Binder mutations at a helix and strand surface of a Bacillota mRNA interferase

The binder covered a surface of an mRNA interferase from Bacillota formed by a helix, neighboring strands and their adjoining loops. Nonpolar side chains lay there among lysine, arginine and glutamate residues. The binder was a helical miniprotein of 86 residues.

Target sequence: MSDCVMRGDIFYASLNHGIGSEQRGYRPVLIIQNNMGNKFSPTVIVAVITGKVHYKARLPTHCLLNLSPTLSIPSMVLLEQIITIDKRRLKKYAGRISEEEIILINKALSVSLGLEGL

Starting binder sequence: QRPPITAAEFAEEAMKKLKDNPRVQKAGQRVLDLLARPGVSEADRKLVNASANMWANLFDGAPGDEERQADYIEGFAKTAEVILRQ

In silico complex, binder last:
């Protein structure tokens, strides 16, 4: 909890019950919040990471990540599933995405949030 | 595991392997069309090629499962649209 989280970090997080297609349980999340917020806010903004059942990219905001050996299986970040959680829900540090993957995530976030052309 | 390939090579290979699959033909052609657009930067080509290798590994891991293979080339095409759009 006391360690500073950084944008691009992956943590396992304890997510409570989801609704519909929302993800729940103990699972990896990607930190997408800016680092000023990561330092000073009691909350963080994350995108949900999911396993093989979600490898099928159904939206342009679904990004396949090369996270082995960090995660034991190929993983997809769901950038339309952006949630704010209390930092205390972040449990085990799982690693960090590559510089190349940050660029892909940024492009996909711009699509998800309607920031194209800004 | 295969040696590295480009996005164009992955699209062409998938279309050749599954020549009678209309989902694969459409998705592969979409990738080729995006790559042919003027103004594609070298940085974007590098990123889309790196992405292609990850999707190609999933594609190769599903031999004989045409529906799963179609899912993977379609997934790659969506990623290519994100990378290569203006």
């Amino acid at each position: 909890m006391s360690d500073c989280v950084m944008r691009g970090d992956i943590f396992y997080a304890s997510l409570n019950h989801g609704i519909g297609s929302e993800q729940r349980g103990y699972r990896p999340v990607l930190i997408i919040q800016n680092n000023m917020g990561n330092k000073f806010s009691p909350t963080v903004i994350v995108a949900v990471i999911t396993g093989k059942v979600h490898y099928k990219a159904r939206l342009p905001t679904h990004c396949l990540l090369n996270l082995s050996p960090t995660l034991s299986i190929p993983s997809m970040v769901l950038l339309e599933q952006i949630i704010t959680i209390d930092k205390r829900r972040l449990k085990k540090y799982a690693g960090r995405i590559s510089e190349e993957e940050i660029i892909l995530i940024n492009k996909a976030l711009s699509v998800s949030l309607g920031l194209e052309g800004l | 595991q295969r040696p590295p390939i480009t996005a164009a090579e992955f699209a062409e290979e998938a279309m050749k392997k599954l020549k009678d699959n209309p989902r694969v033909q459409k998705a592969g052609q979409r990738v080729l069309d995006l790559l042919a657009r003027p103004g594609v930067s070298e940085a974007d080509r590098k990123l889309v090629n790196a992405s292609a290798n990850m999707w190609a590994n999933l594609f190769d891991g599903a031999p004989g499962d045409e529906e799963r293979q179609a899912d993977y080339i379609e997934g790659f095409a969506k990623t290519a649209e994100v990378i290569l759009r203006q």

All structures and changes in binding were computed, and none was measured experimentally. Each round mutated the parent sequence, meaning the best design up to that point, and was compared with it.

Round 1 combined L to V at position 47 with V to S at position 82. L47, in the binder's third helix, had rested against target E100, I103, L104 and K107, and V82, in the fourth, against target P60, K107 and A108. Given both mutations, the binder was predicted to bind far worse. No reliable bound structure emerged. Both side chains probably offered less nonpolar surface to the target helix, but their effects could not be separated.

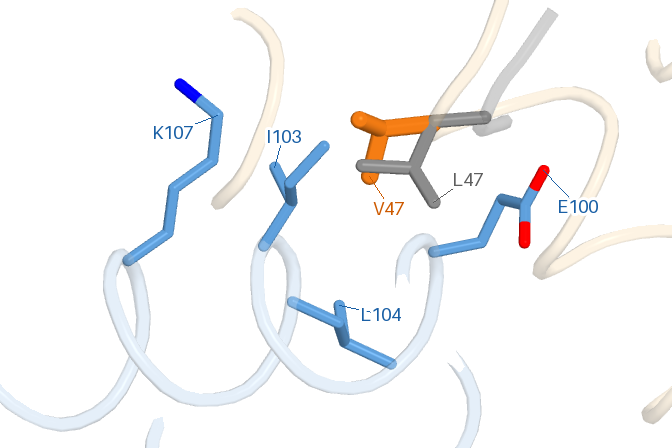
L to V at position 47 is shown beside target E100, I103, L104 and K107, with the old side chain gray, the new one orange and target residues blue. Dashes in these pictures mark polar contacts in a single prediction; some don't hold up in repeat predictions, and the text doesn't count them.

Round 2 changed I to E at position 83, where the binder's fourth helix met target L104. On this prediction, the mutation would make binding much weaker. The binder could not be placed with confidence, plausibly because a charged carboxylate is a poor partner for leucine.

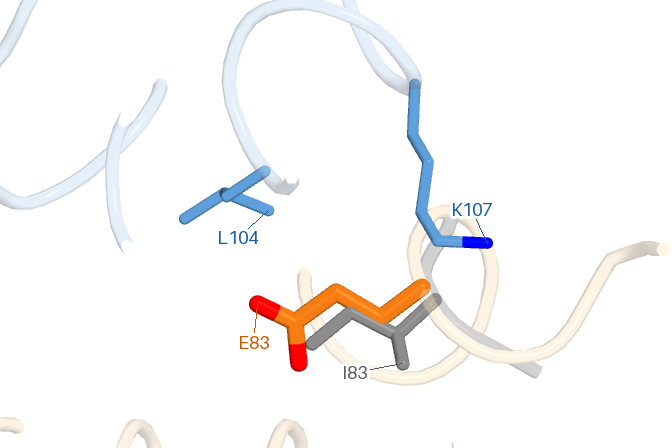
I to E at position 83 is overlaid on the parent's pose, near target L104 and K107.

Round 3 introduced K to Q at position 78, in the fourth helix, where the lysine had lain against target loop residues R58 and L59. Predicted affinity stayed about the same, and the parent sequence was kept. The glutamine retained both contacts and also reached target P60, suggesting that this site did not require a positive charge.

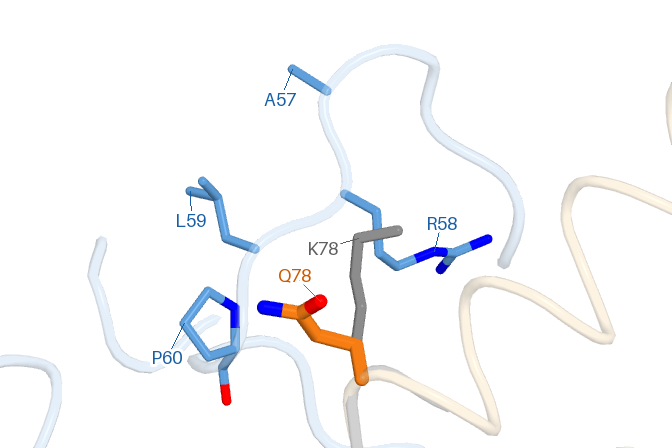
K to Q at position 78 is shown with target A57, R58, L59 and P60.

Round 4 tested I to L at position 83, the binder's contact with target L104. With this mutation, the binder was expected to bind far worse. Its position on the target became uncertain. Since the two side chains match in size and are both nonpolar, the shape of isoleucine, which branches closer to the backbone, probably mattered.

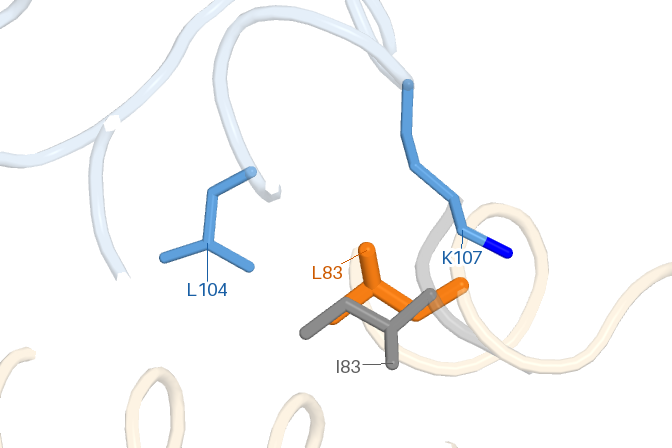
I to L at position 83 appears beside target L104 and K107.

Round 5 changed D to P at position 71, a fourth-helix residue that had only grazed target K56. The computation indicated much weaker binding and gave no dependable complex. Proline lacks the backbone hydrogen used in helical hydrogen bonds, so a distorted helix seemed a likelier cause than the loss of a marginal contact.

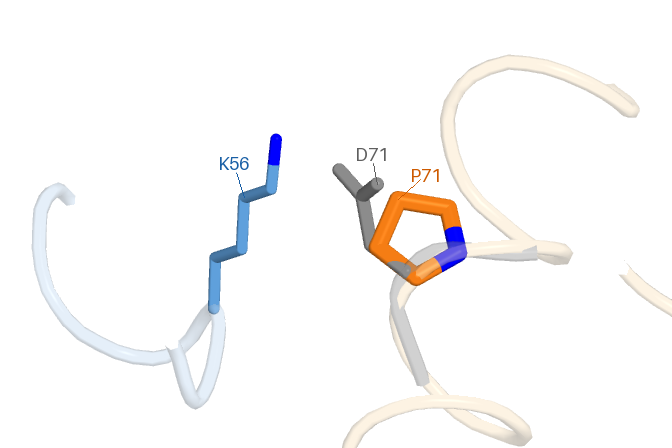
D to P at position 71 is overlaid on the parent's pose, near target K56.

Round 6 introduced M to Q at position 54, in the third helix, where the methionine had lain along target L64, L65 and N66. Predicted affinity went up, and the variant became the parent sequence. The glutamine stayed against target L64 and N66 but not L65. An amide of similar length may have better suited the polar backbone and asparagine at the end of this strand.

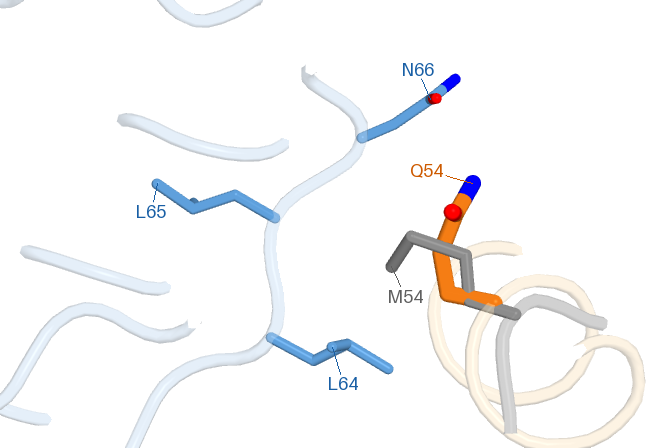
M to Q at position 54 is shown with target L64, L65 and N66.

Round 7 paired R to Y at position 68 with I to E at position 83, both in the fourth helix. The arginine had contacted target H54, and the isoleucine target L104. Given this pair, the binder was predicted to bind far worse. No credible docking was found. The glutamate had been damaging alone in round 2 and could explain the result, leaving the tyrosine's effect unknown.

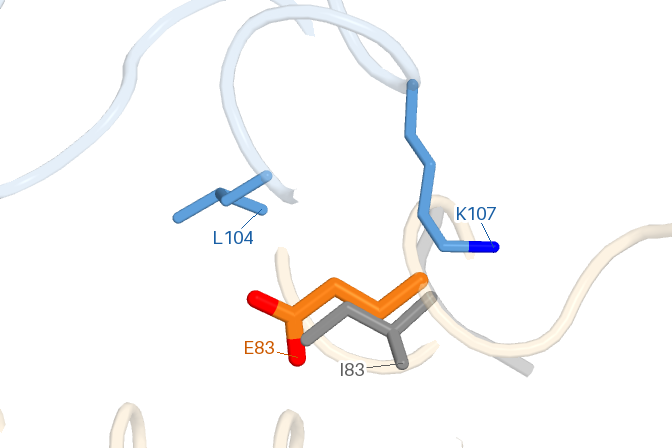
I to E at position 83 is superimposed on the parent's pose beside target L104 and K107.

Round 8 changed W to V at position 55, where the third-helix tryptophan had spanned target R58, L64 and M76. On this prediction, the mutation would weaken binding greatly. The bound arrangement was unresolved, probably because the small valine could not fill the space that the indole ring had occupied between the target's loop and strands.

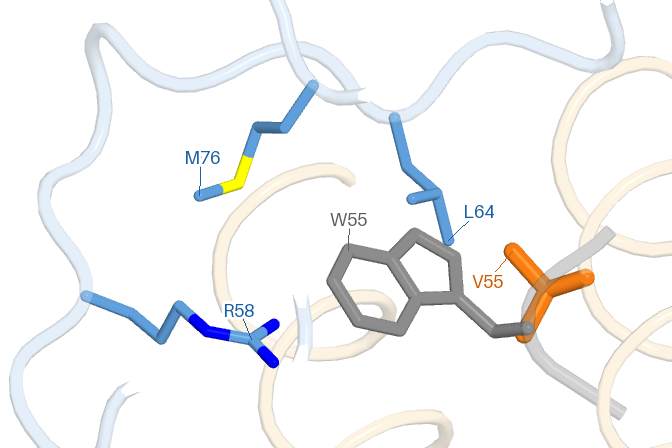
W to V at position 55 appears with target R58, L64 and M76.

Round 9 tested I to R at position 83, opposite target L104. Predicted affinity fell sharply, and no trustworthy interface remained. Both charges had now fared poorly here, as had leucine, consistent with a site that favored a nonpolar side chain of a particular shape.

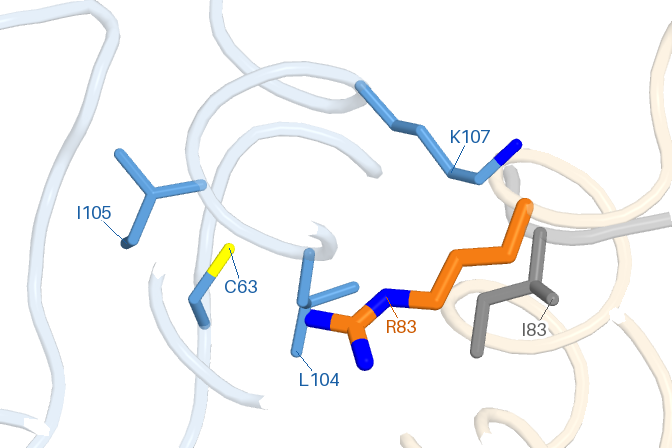
I to R at position 83 is overlaid on the parent's pose, with target C63, L104, I105 and K107.

Round 10 introduced V to Y at position 82, where the valine had sat against target P60 and K107. With tyrosine there, the binder was expected to bind far worse. It had no reliable placement. The large, rigid ring may not have fitted between the target's loop and helix.

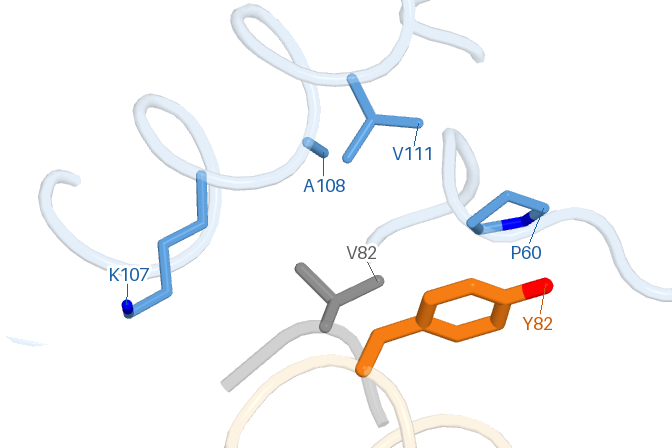
V to Y at position 82 is shown among target P60, K107, A108 and V111.

Round 11 combined K to V at position 78 with V to M at position 82. In the parent sequence, the lysine had contacted target R58, L59 and P60, and the valine at 82 target P60 and K107. The computation indicated stronger binding, and both mutations were carried forward. Binder V78 kept the loop contacts, while M82 added target A108. Flexible methionine may have fitted where tyrosine could not, and removing the lysine may have eased repulsion from target R58, although glutamine had brought no such benefit. Neither mutation was tested alone.

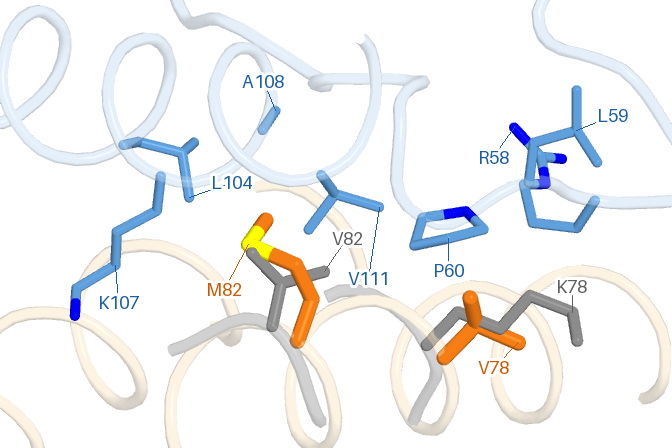
K to V at position 78 and V to M at position 82 are shown with target R58, L59, P60, L104, K107, A108 and V111.

Round 12 paired D to M at position 71 with R to W at position 85. The aspartate had no persistent target contact in this parent, and the arginine, in the binder's terminal loop, had only brushed target E116. Predicted affinity dropped steeply, and the complex could not be modelled with confidence. Such sparse contacts did not explain the size of the loss.

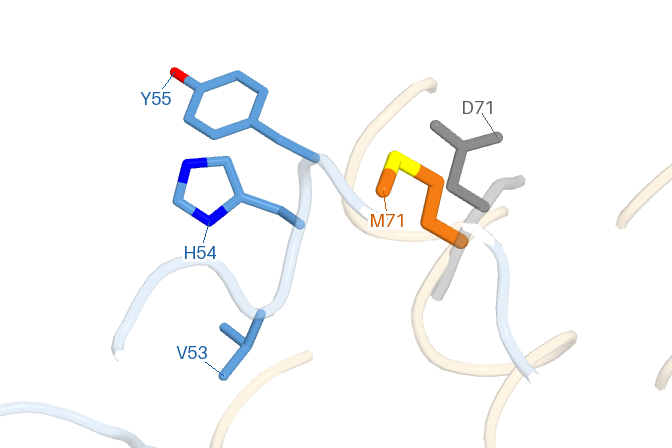
D to M at position 71 appears near target V53, H54 and Y55.

Round 13 changed V to E at position 78, which had rested on target R58, L59 and P60. Given this mutation, the binder was predicted to bind far worse. The glutamate only skimmed those residues. Target R58 lost its contact with binder W55, came near the like charge of binder R23 and formed a salt bridge with binder E74, while binder Y72 met target V53. The carboxylate apparently unsettled the packing on this loop, despite the arginine nearby.

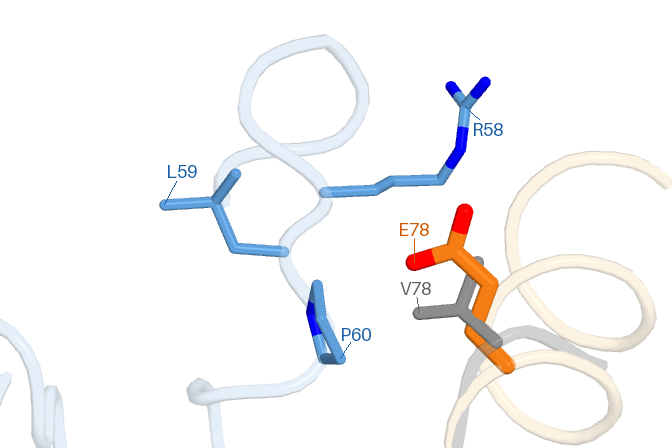
V to E at position 78 is shown with target R58, L59 and P60.

Round 14 repeated I to L at position 83 in the newer parent sequence, where the isoleucine still contacted target L104. On this prediction, the mutation would make binding weaker. This time the binder stayed docked, with the leucine against target L104 and K107 and binder Y72 against target V53. The added contacts did not explain the loss, which again suggested a preference for isoleucine's shape.

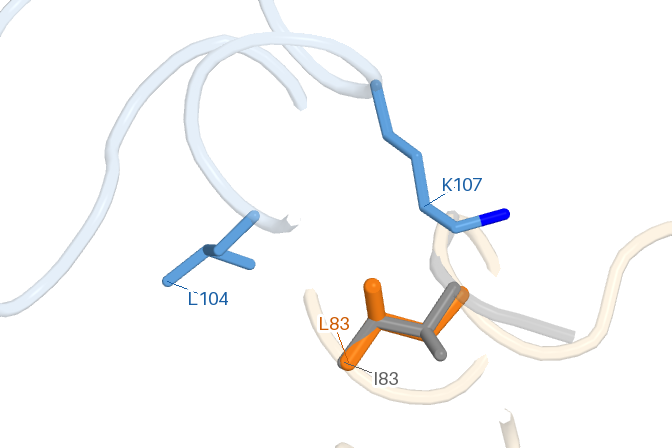
I to L at position 83 is drawn next to target L104 and K107.

Round 15 introduced P to K at position 3, in the binder's opening loop, which had no lasting contact with the target. Predicted affinity was essentially unchanged, and the parent sequence was retained. The lysine found no regular partner either, presumably because it lay away from the interface.

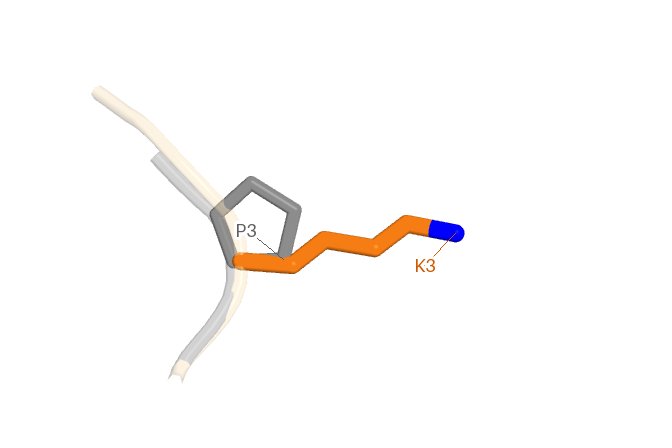
P to K at position 3 is shown with no target residue close enough to draw.

Round 16 combined L to E at position 58 with G to D at position 75. The third-helix leucine had nestled against target V53, L64 and P74, and the fourth-helix glycine had lightly touched target R58. With both mutations, the binder was expected to bind far worse. No dependable complex resulted. Charge in a nonpolar patch, crowding where glycine had left room, or both could have been responsible.

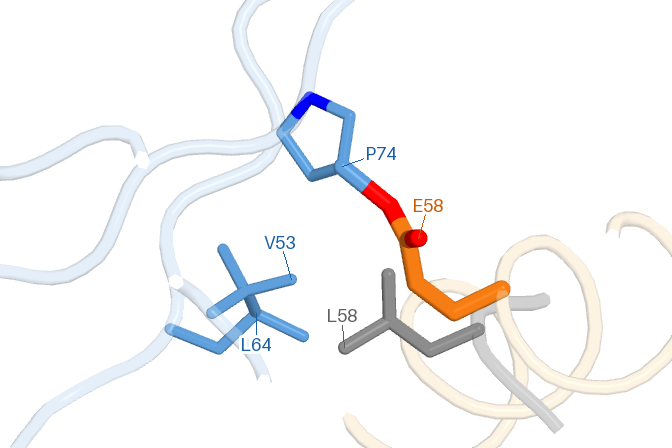
L to E at position 58 appears with target V53, L64 and P74.

Round 17 changed T to V at position 79, a fourth-helix residue in marginal contact with target H62 and L104. The computation indicated much weaker binding. The valine made the same light contacts, and binder M82 additionally reached target V111, so the contacts offered no explanation. The threonine hydroxyl may have had a polar role that a methyl group could not fill.

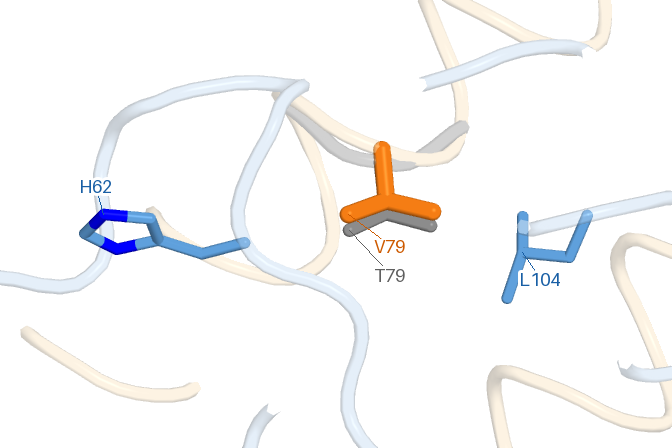
T to V at position 79 is shown beside target H62 and L104.

Round 18 paired D to P at position 44 with Q to I at position 54, both in the third helix. The aspartate had formed a salt bridge with target K107, and the glutamine had lain against target L64 and N66. Predicted affinity went down sharply, and the binder's placement became unreliable. Losing the salt bridge, straining the helix with proline and removing the amide were all possible causes.

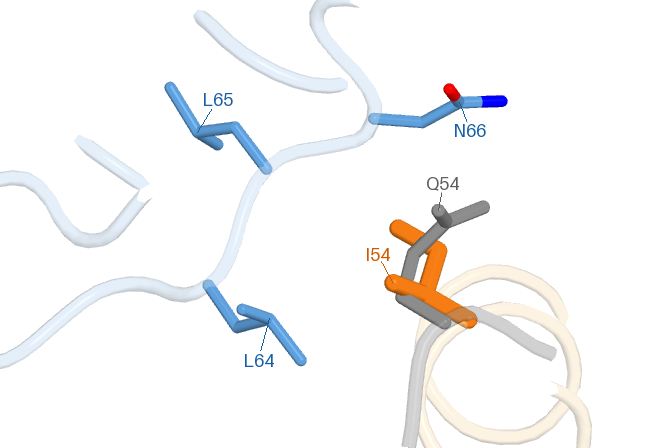
Q to I at position 54 appears with target L64, L65 and N66.

Round 19 introduced A to F at position 50, where the third-helix alanine had scarcely reached target E100. Given this mutation, the binder was predicted to bind better, and the variant became the parent sequence. The ring lay against target E100, E101 and L104. Binder L47 gained contact with target I103, binder M82 reached target V111, and binder Q54 formed a hydrogen bond to the backbone of target L64, although binder W55 lost target M76. Phenylalanine probably covered the leucine and the glutamates' carbon chains where alanine had left a gap.

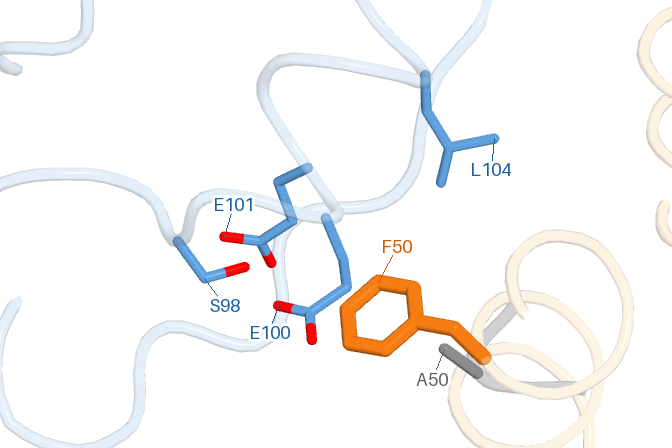
A to F at position 50 is shown with target S98, E100, E101 and L104.

The round 19 variant was the best design overall. It carried A to F at position 50, M to Q at position 54, K to V at position 78 and V to M at position 82. Its interface was modelled with confidence, and it was predicted to bind far better than the starting design.

Final binder sequence: QRPPITAAEFAEEAMKKLKDNPRVQKAGQRVLDLLARPGVSEADRKLVNFSANQWANLFDGAPGDEERQADYIEGFAVTAEMILRQ

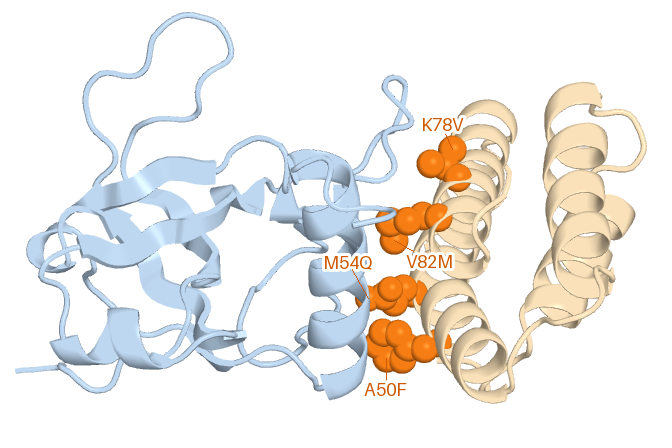
The whole final complex is shown with the target pale blue, the binder pale orange and the side chains that differ from the start as orange spheres.

Taken together, the predictions favored a binder that covered the target helix with closely fitting nonpolar side chains. Binder L47, F50 and I83 gathered around target L104, while binder M82 extended from target P60 to K107, A108 and V111. Position 50 benefited from an aromatic ring, and position 83 preferred isoleucine even to leucine. Around target L64, the favored design placed a glutamine at position 54 to hydrogen bond with the backbone, a bulky tryptophan at 55 and a leucine at 58. Position 78, facing the target loop, accepted lysine, glutamine or, alongside M82, valine. Acidic binder residues completed the modelled interface, with D44 pairing with target K107, E67 with target K56, and D71 with target K56 and R58, although the value of these salt bridges was not isolated.

The predictions disfavored either charge at binder position 83, glutamate at 78, tyrosine at 82, valine at 55 or 79, and proline within the helix at 71. Smaller residues at 47 and 82 and acids at 58 and 75 also appeared best avoided, though that evidence came only from paired mutations.